# Nanobody mutations against a Myrtoideae ADP-ribosyl cyclase

The target was an ADP-ribosyl cyclase/cyclic ADP-ribose hydrolase from Myrtoideae, possibly a single domain of it.

Target sequence: MDSGKSSEAGSSGAGGASSATDYEVFLSFRGLDTRQGFTDFLYHDMLDANIRVFLDKEELHVGKEIAGELPKAIEKSRIYVPIFSKGYASSVWCLRELAHMVECWKSKPSEKEIMPIFYDVGSDDVKLKSPLYVGALGEHEKKYGRERREKWEDALQSVSRIRGWELKSQGYVCFH

Starting nanobody: EVQLVESGGGLVQAGGSLRLSCVASGITYSTYWLAWYRQPPGNERDWVATISLIFTDYADSVKGRFTVSRDNAKNTLYLQMNSLEPEDTATYYCWDENRQIWGQGTLVTVSS

The target site combined hydrophobic helix residues (L42, M46) and strand residues (V25, I79, M115, I117, W165, F175) with charged residues including R78, E113 and R163. Numbering ran sequentially along each chain, without an antibody scheme. All structures and binding effects were computed, not measured.

Each variant was built on the best design so far, called the working design.

## Y29F + S52Y + L53F

Where Y29F + S52Y + L53F was made, predicted affinity slipped. Originally, the binder's Y29 (CDR1) lay against target R78 and hydrogen-bonded to the E111 backbone. In CDR2, S52 met target W165, and L53 met V25, M46 and M115. The variant could not be placed reliably, leaving the cause unclear, and the starting design stayed.

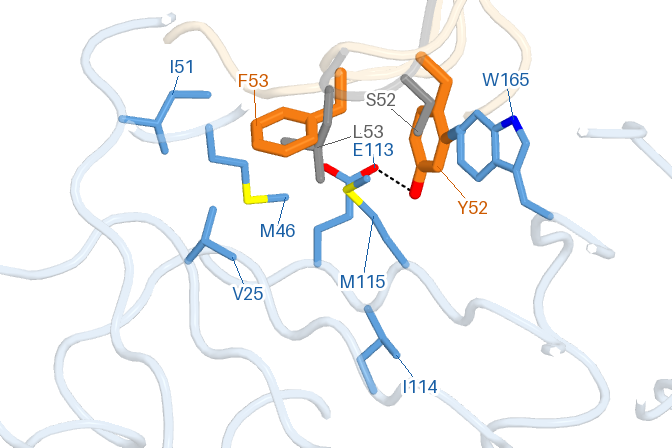
L53F and S52Y near target V25, M46, M115 and W165, with old side chains gray, new ones orange and target residues blue. Throughout, dashed lines are the polar contacts of just the one model drawn; the text goes by what most predictions agree on, which may be fewer bonds.

## S52A + I54V

Judged against the working design, S52A + I54V improved predicted binding. Alanine kept the serine's contact with target W165, while position 54 moved along the target helix from L42 and D45 to D45 and M46. Compact nonpolar side chains may have fitted this surface better, though neither mutation was tested alone. Both were carried forward.

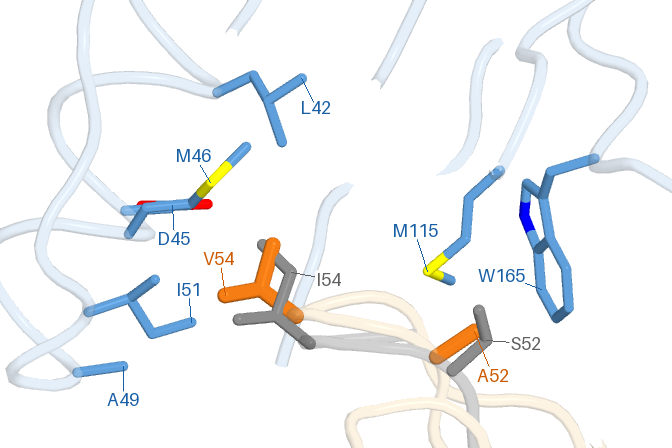
I54V and S52A near target L42, D45, M46 and W165.

## F55L

The short version for F55L: better predicted binding. This CDR2 phenylalanine had touched target F38, L42, I117, W165, L167 and F175. Leucine retained only L42, I117 and W165, suggesting that fit within this hydrophobic patch mattered more than reach. F55L was kept.

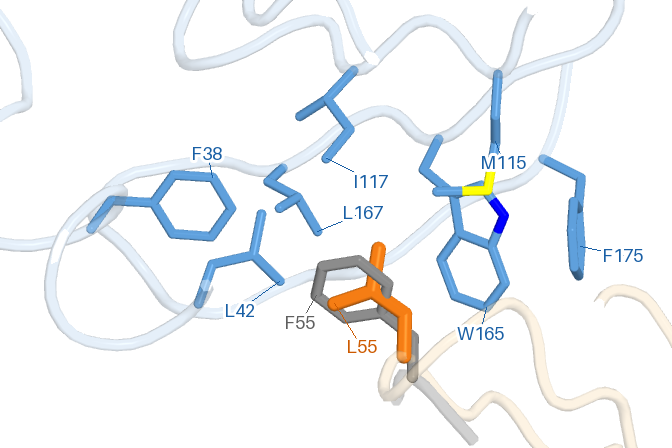
F55L among target F38, L42, I117, W165 and L167.

## L55I + E97Q

With L55I + E97Q, modelled affinity fell. Isoleucine, which branches nearer the backbone, lost target I117. In CDR3, neutral glutamine only grazed target R163, where glutamate had formed a salt bridge. Either loss could have mattered, and neither mutation was kept.

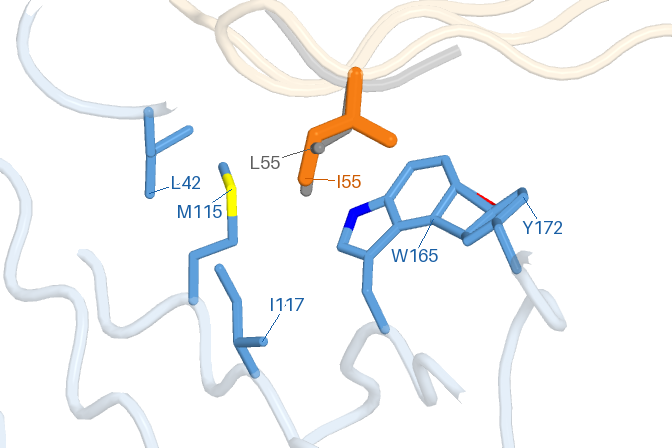
L55I near target L42, I117 and W165.

## V54P

Compared with the working design, V54P greatly diminished predicted binding and was dropped. Proline still touched target D45 and M46 and added L42, so the contacts did not explain the result. Its constrained backbone and missing amide hydrogen may have suited this part of CDR2 poorly.

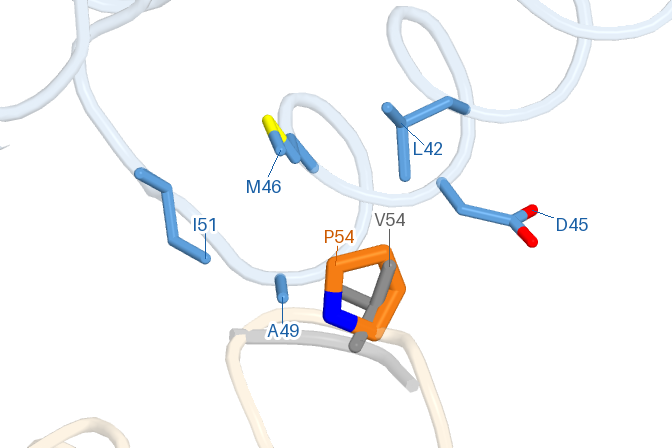
V54P beside target L42, D45 and M46.

## T31S + W33R + D57L

In brief, T31S + W33R + D57L was predicted to improve binding. In CDR1, position 31 had no lasting target contact before or after. W33 had covered target M115, R163, G164 and W165, whereas arginine rested on F175, close to the like-charged R163. In CDR2, L57 retained the aspartate's contacts with target W165 and F175, plausibly a better setting for a nonpolar side chain.

The framework also gained hydrogen bonds, from D71 to target N50 and from N72 to target E24, and the bond from N72 to target A49 became backbone-to-backbone. No single mutation could be credited, and all three were carried forward.

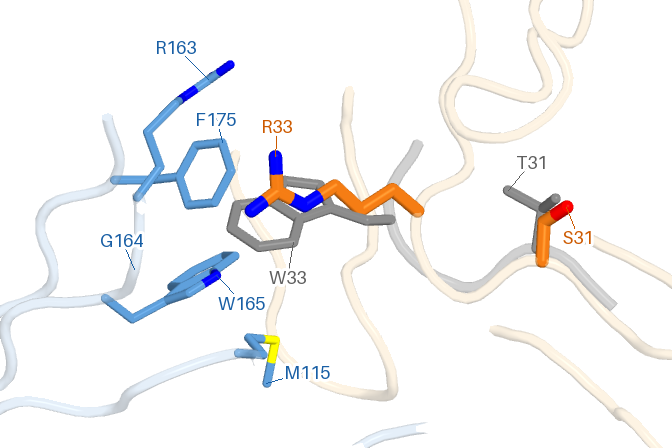
W33R and T31S with target M115, R163, W165 and F175.

## Y29F + Y32A

Where Y29F + Y32A was introduced, predicted affinity fell steeply. The binder's Y29 had rested on target R78, and Y32 on I79, E113 and M115. The pair removed a hydroxyl and an aromatic side chain from CDR1, but no dependable complex emerged to show which mattered. Both were discarded.

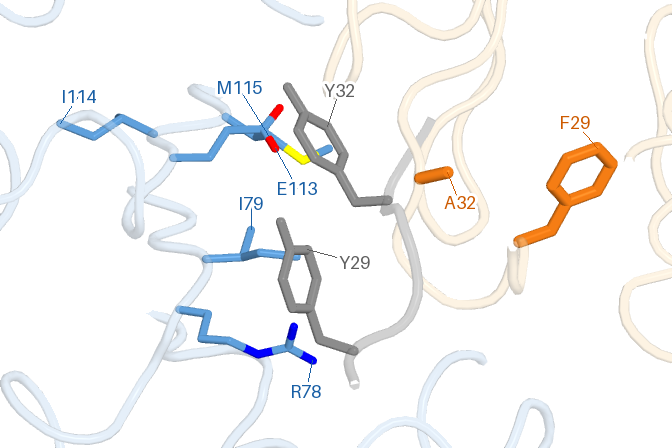
Y32A and Y29F near target R78, I79, E113 and M115.

## R33L + L53F + L57F

Relative to the working design, R33L + L53F + L57F conferred much weaker predicted binding and was dropped. The binder's L53 had nestled among target V25, M46, I79 and M115, while R33 and L57 shared F175. The larger rings may have crowded these surfaces, but the variant's placement was too uncertain to tell.

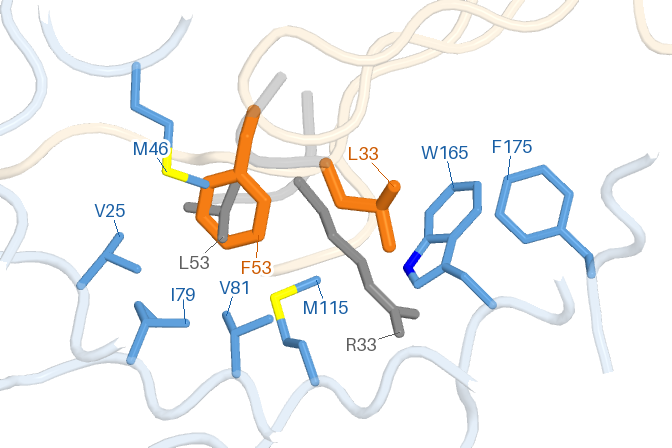
L53F and R33L with target V25, M46, I79, M115 and F175.

## Y29M

The short version for Y29M: far worse predicted binding. Tyrosine had lain against target R78, whereas methionine only brushed R78 and E24. The binder's R33 also lost target F175, although A52 gained M115. A flat ring probably supported the target arginine better than a flexible chain did. Y29 stayed.

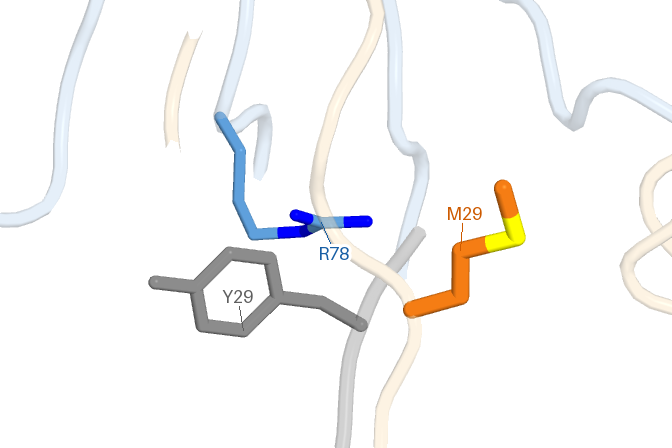
Y29M beside target R78.

## Y32R + V54Y + L57D

With Y32R + V54Y + L57D, computed affinity dropped sharply. The mutations put charges at positions that had faced target I79 and M115 (position 32) and W165 and F175 (position 57), and added bulk by the target helix. Any of these might have hurt, but no reliable binding mode was found. None was kept.

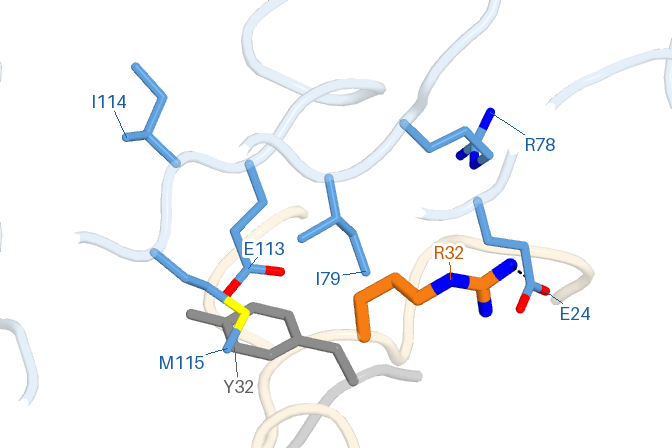
Y32R near target I79, E113 and M115.

## R33W + V54I

Judged against the working design, R33W + V54I greatly reduced predicted binding and was discarded. The binder's R33 had touched target F175, and V54 had touched D45 and M46; the new contacts could not be established. Both mutations restored starting residues, which suggested that their effect depended on the surrounding sequence.

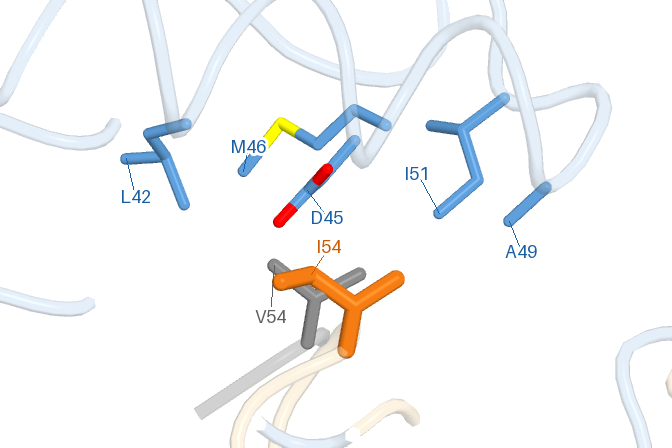
V54I near target L42, D45 and M46.

## A52G + L55V

In short, A52G + L55V was predicted to make binding much worse. Both mutations trimmed side chains that had met target W165, and L55 had also reached I117. Lost packing or a looser CDR2 were possible causes, though the modelled complex was unreliable. The working design stood.

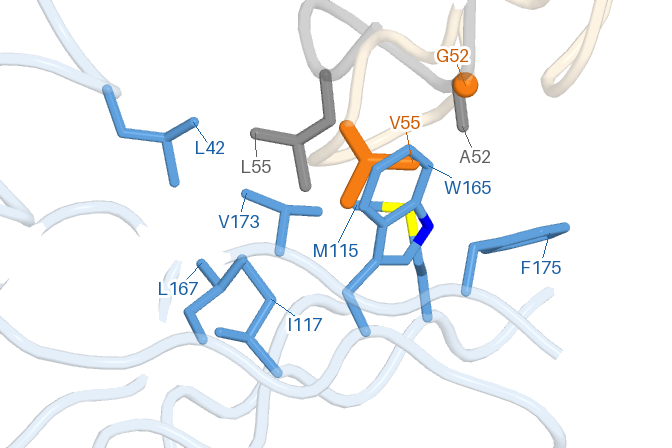
L55V and A52G, with the variant laid onto the earlier design's pose, near target L42, I117 and W165.

## A52D

Where A52D was made, predicted affinity plunged. Aspartate kept the contact with target W165 and even added a hydrogen bond to it. The cost of stripping water from a charge beside this hydrophobic surface probably outweighed that bond. A52 stayed.

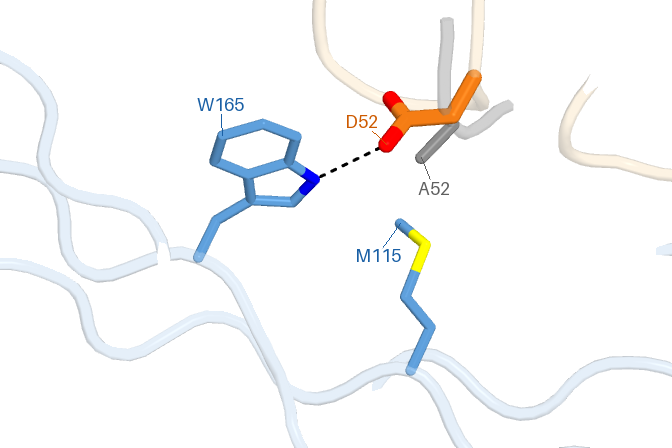
A52D beside target M115 and W165.

## Y29M + R33N

Against the working design, Y29M + R33N gave far weaker modelled binding and was dropped. Neither new residue held a steady contact, where their predecessors had met target R78 and F175. The framework hydrogen bonds to target E24, A49 and N50 also disappeared. A new bond from binder S31 to target R78, and contact between A52 and target M115, apparently did not compensate.

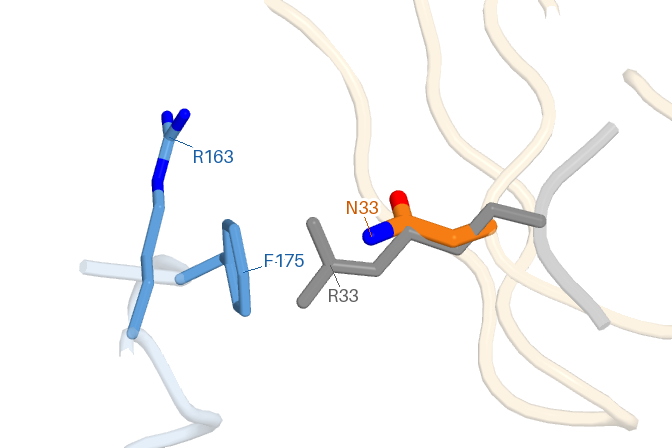
R33N with target R163 and F175.

## Y32P

The short version for Y32P: better modelled binding. Proline kept the tyrosine's hydrophobic contacts with target I79 and M115 but gave up E113. The binder's neighboring R33 left target F175 and R163 and formed a salt bridge with E113. The smaller, rigid residue may have opened space or shaped CDR1 so that arginine could trade repulsion for attraction. Y32P was carried forward.

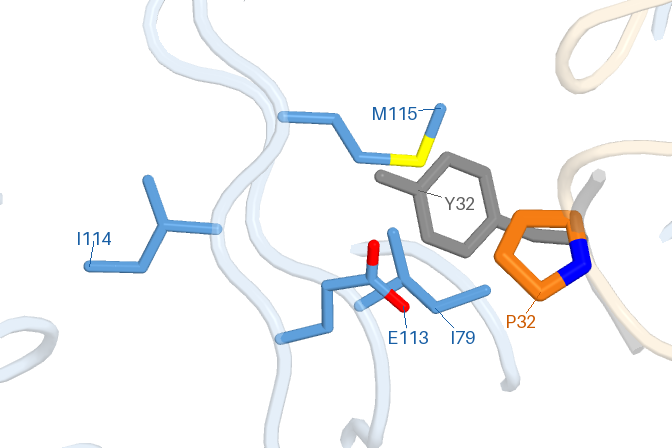
Y32P near target I79, E113 and M115.

## L55F

With L55F, predicted affinity declined steeply. Leucine had contacted target L42, I117 and W165, while phenylalanine met M115 and W165. The nanobody shifted, pulling P32 off target M115 and A52 off target W165. The ring seemed too bulky for this arrangement, and L55 stayed.

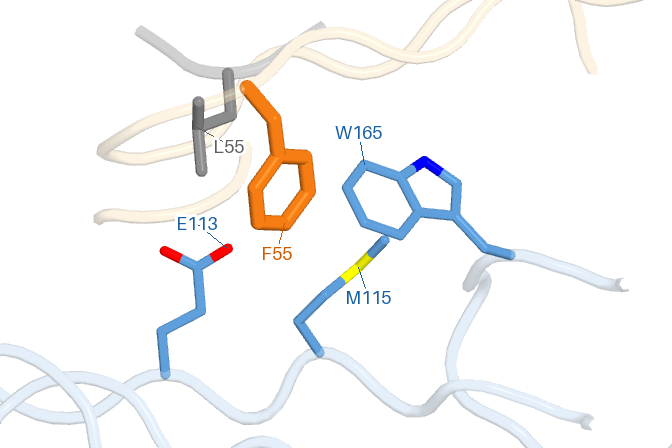
L55F, with the old binder laid onto the new pose, near target E113, M115 and W165.

## A52P + L57P

Compared with the working design, A52P + L57P greatly diminished expected binding and was discarded. The binder's A52 had touched target W165, and L57 had touched F175. Two prolines may have distorted CDR2, but there was no trustworthy structure to confirm this.

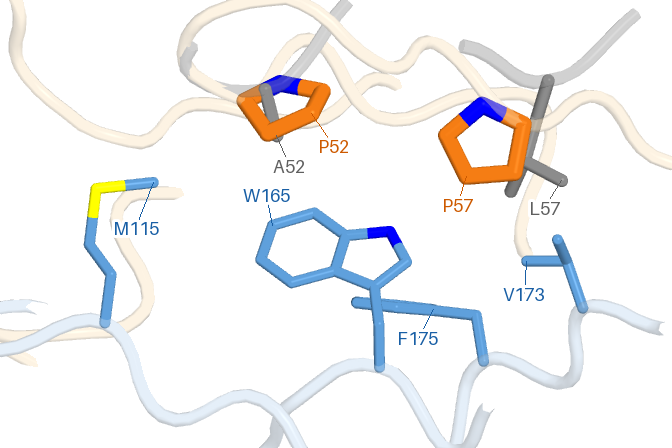
L57P and A52P near target W165 and F175.

## Final design: T31S + Y32P + W33R + S52A + I54V + F55L + D57L

The best design overall was the one that gained Y32P. It was predicted to bind far better than the starting nanobody, with a confidently modelled interface.

Final sequence: EVQLVESGGGLVQAGGSLRLSCVASGITYSSPRLAWYRQPPGNERDWVATIALVLTLYADSVKGRFTVSRDNAKNTLYLQMNSLEPEDTATYYCWDENRQIWGQGTLVTVSS

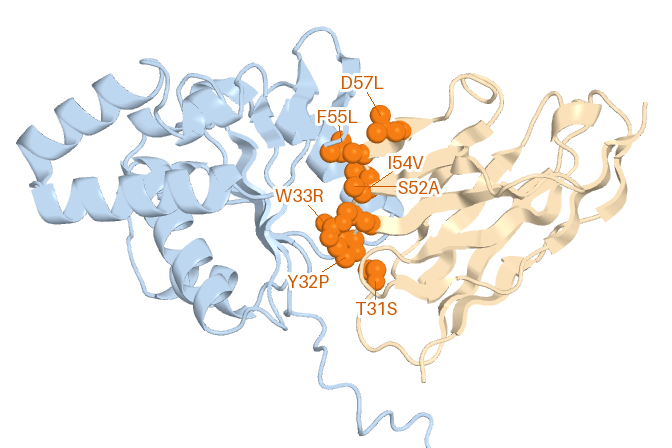
The final complex, with the target pale blue, the binder pale orange and side chains that differ from the start as orange spheres.

## What the target wanted from a binder

The predictions favored a compact, nonpolar CDR2: A52 against target W165, L53 among V25, M46, I79 and M115, and V54 on D45 and M46. Leucine outperformed phenylalanine at binder position 55, facing target L42, I117 and W165, and L57 covered target F175.

In CDR1, they favored tyrosine at 29 against target R78, and proline at 32 alongside an R33 paired with target E113. Hydrogen bonds completed the interface, from framework D71 and N72 to target N50, E24 and A49, and from CDR3 N98 to target E113.

The clearest things to avoid, each predicted from a single mutation, were methionine at binder position 29, aspartate at 52, proline at 54 and phenylalanine at 55. Aromatic residues at 52, 53, 54 and 57 also appeared in poorer variants, but only in combinations, so their individual effects remained uncertain.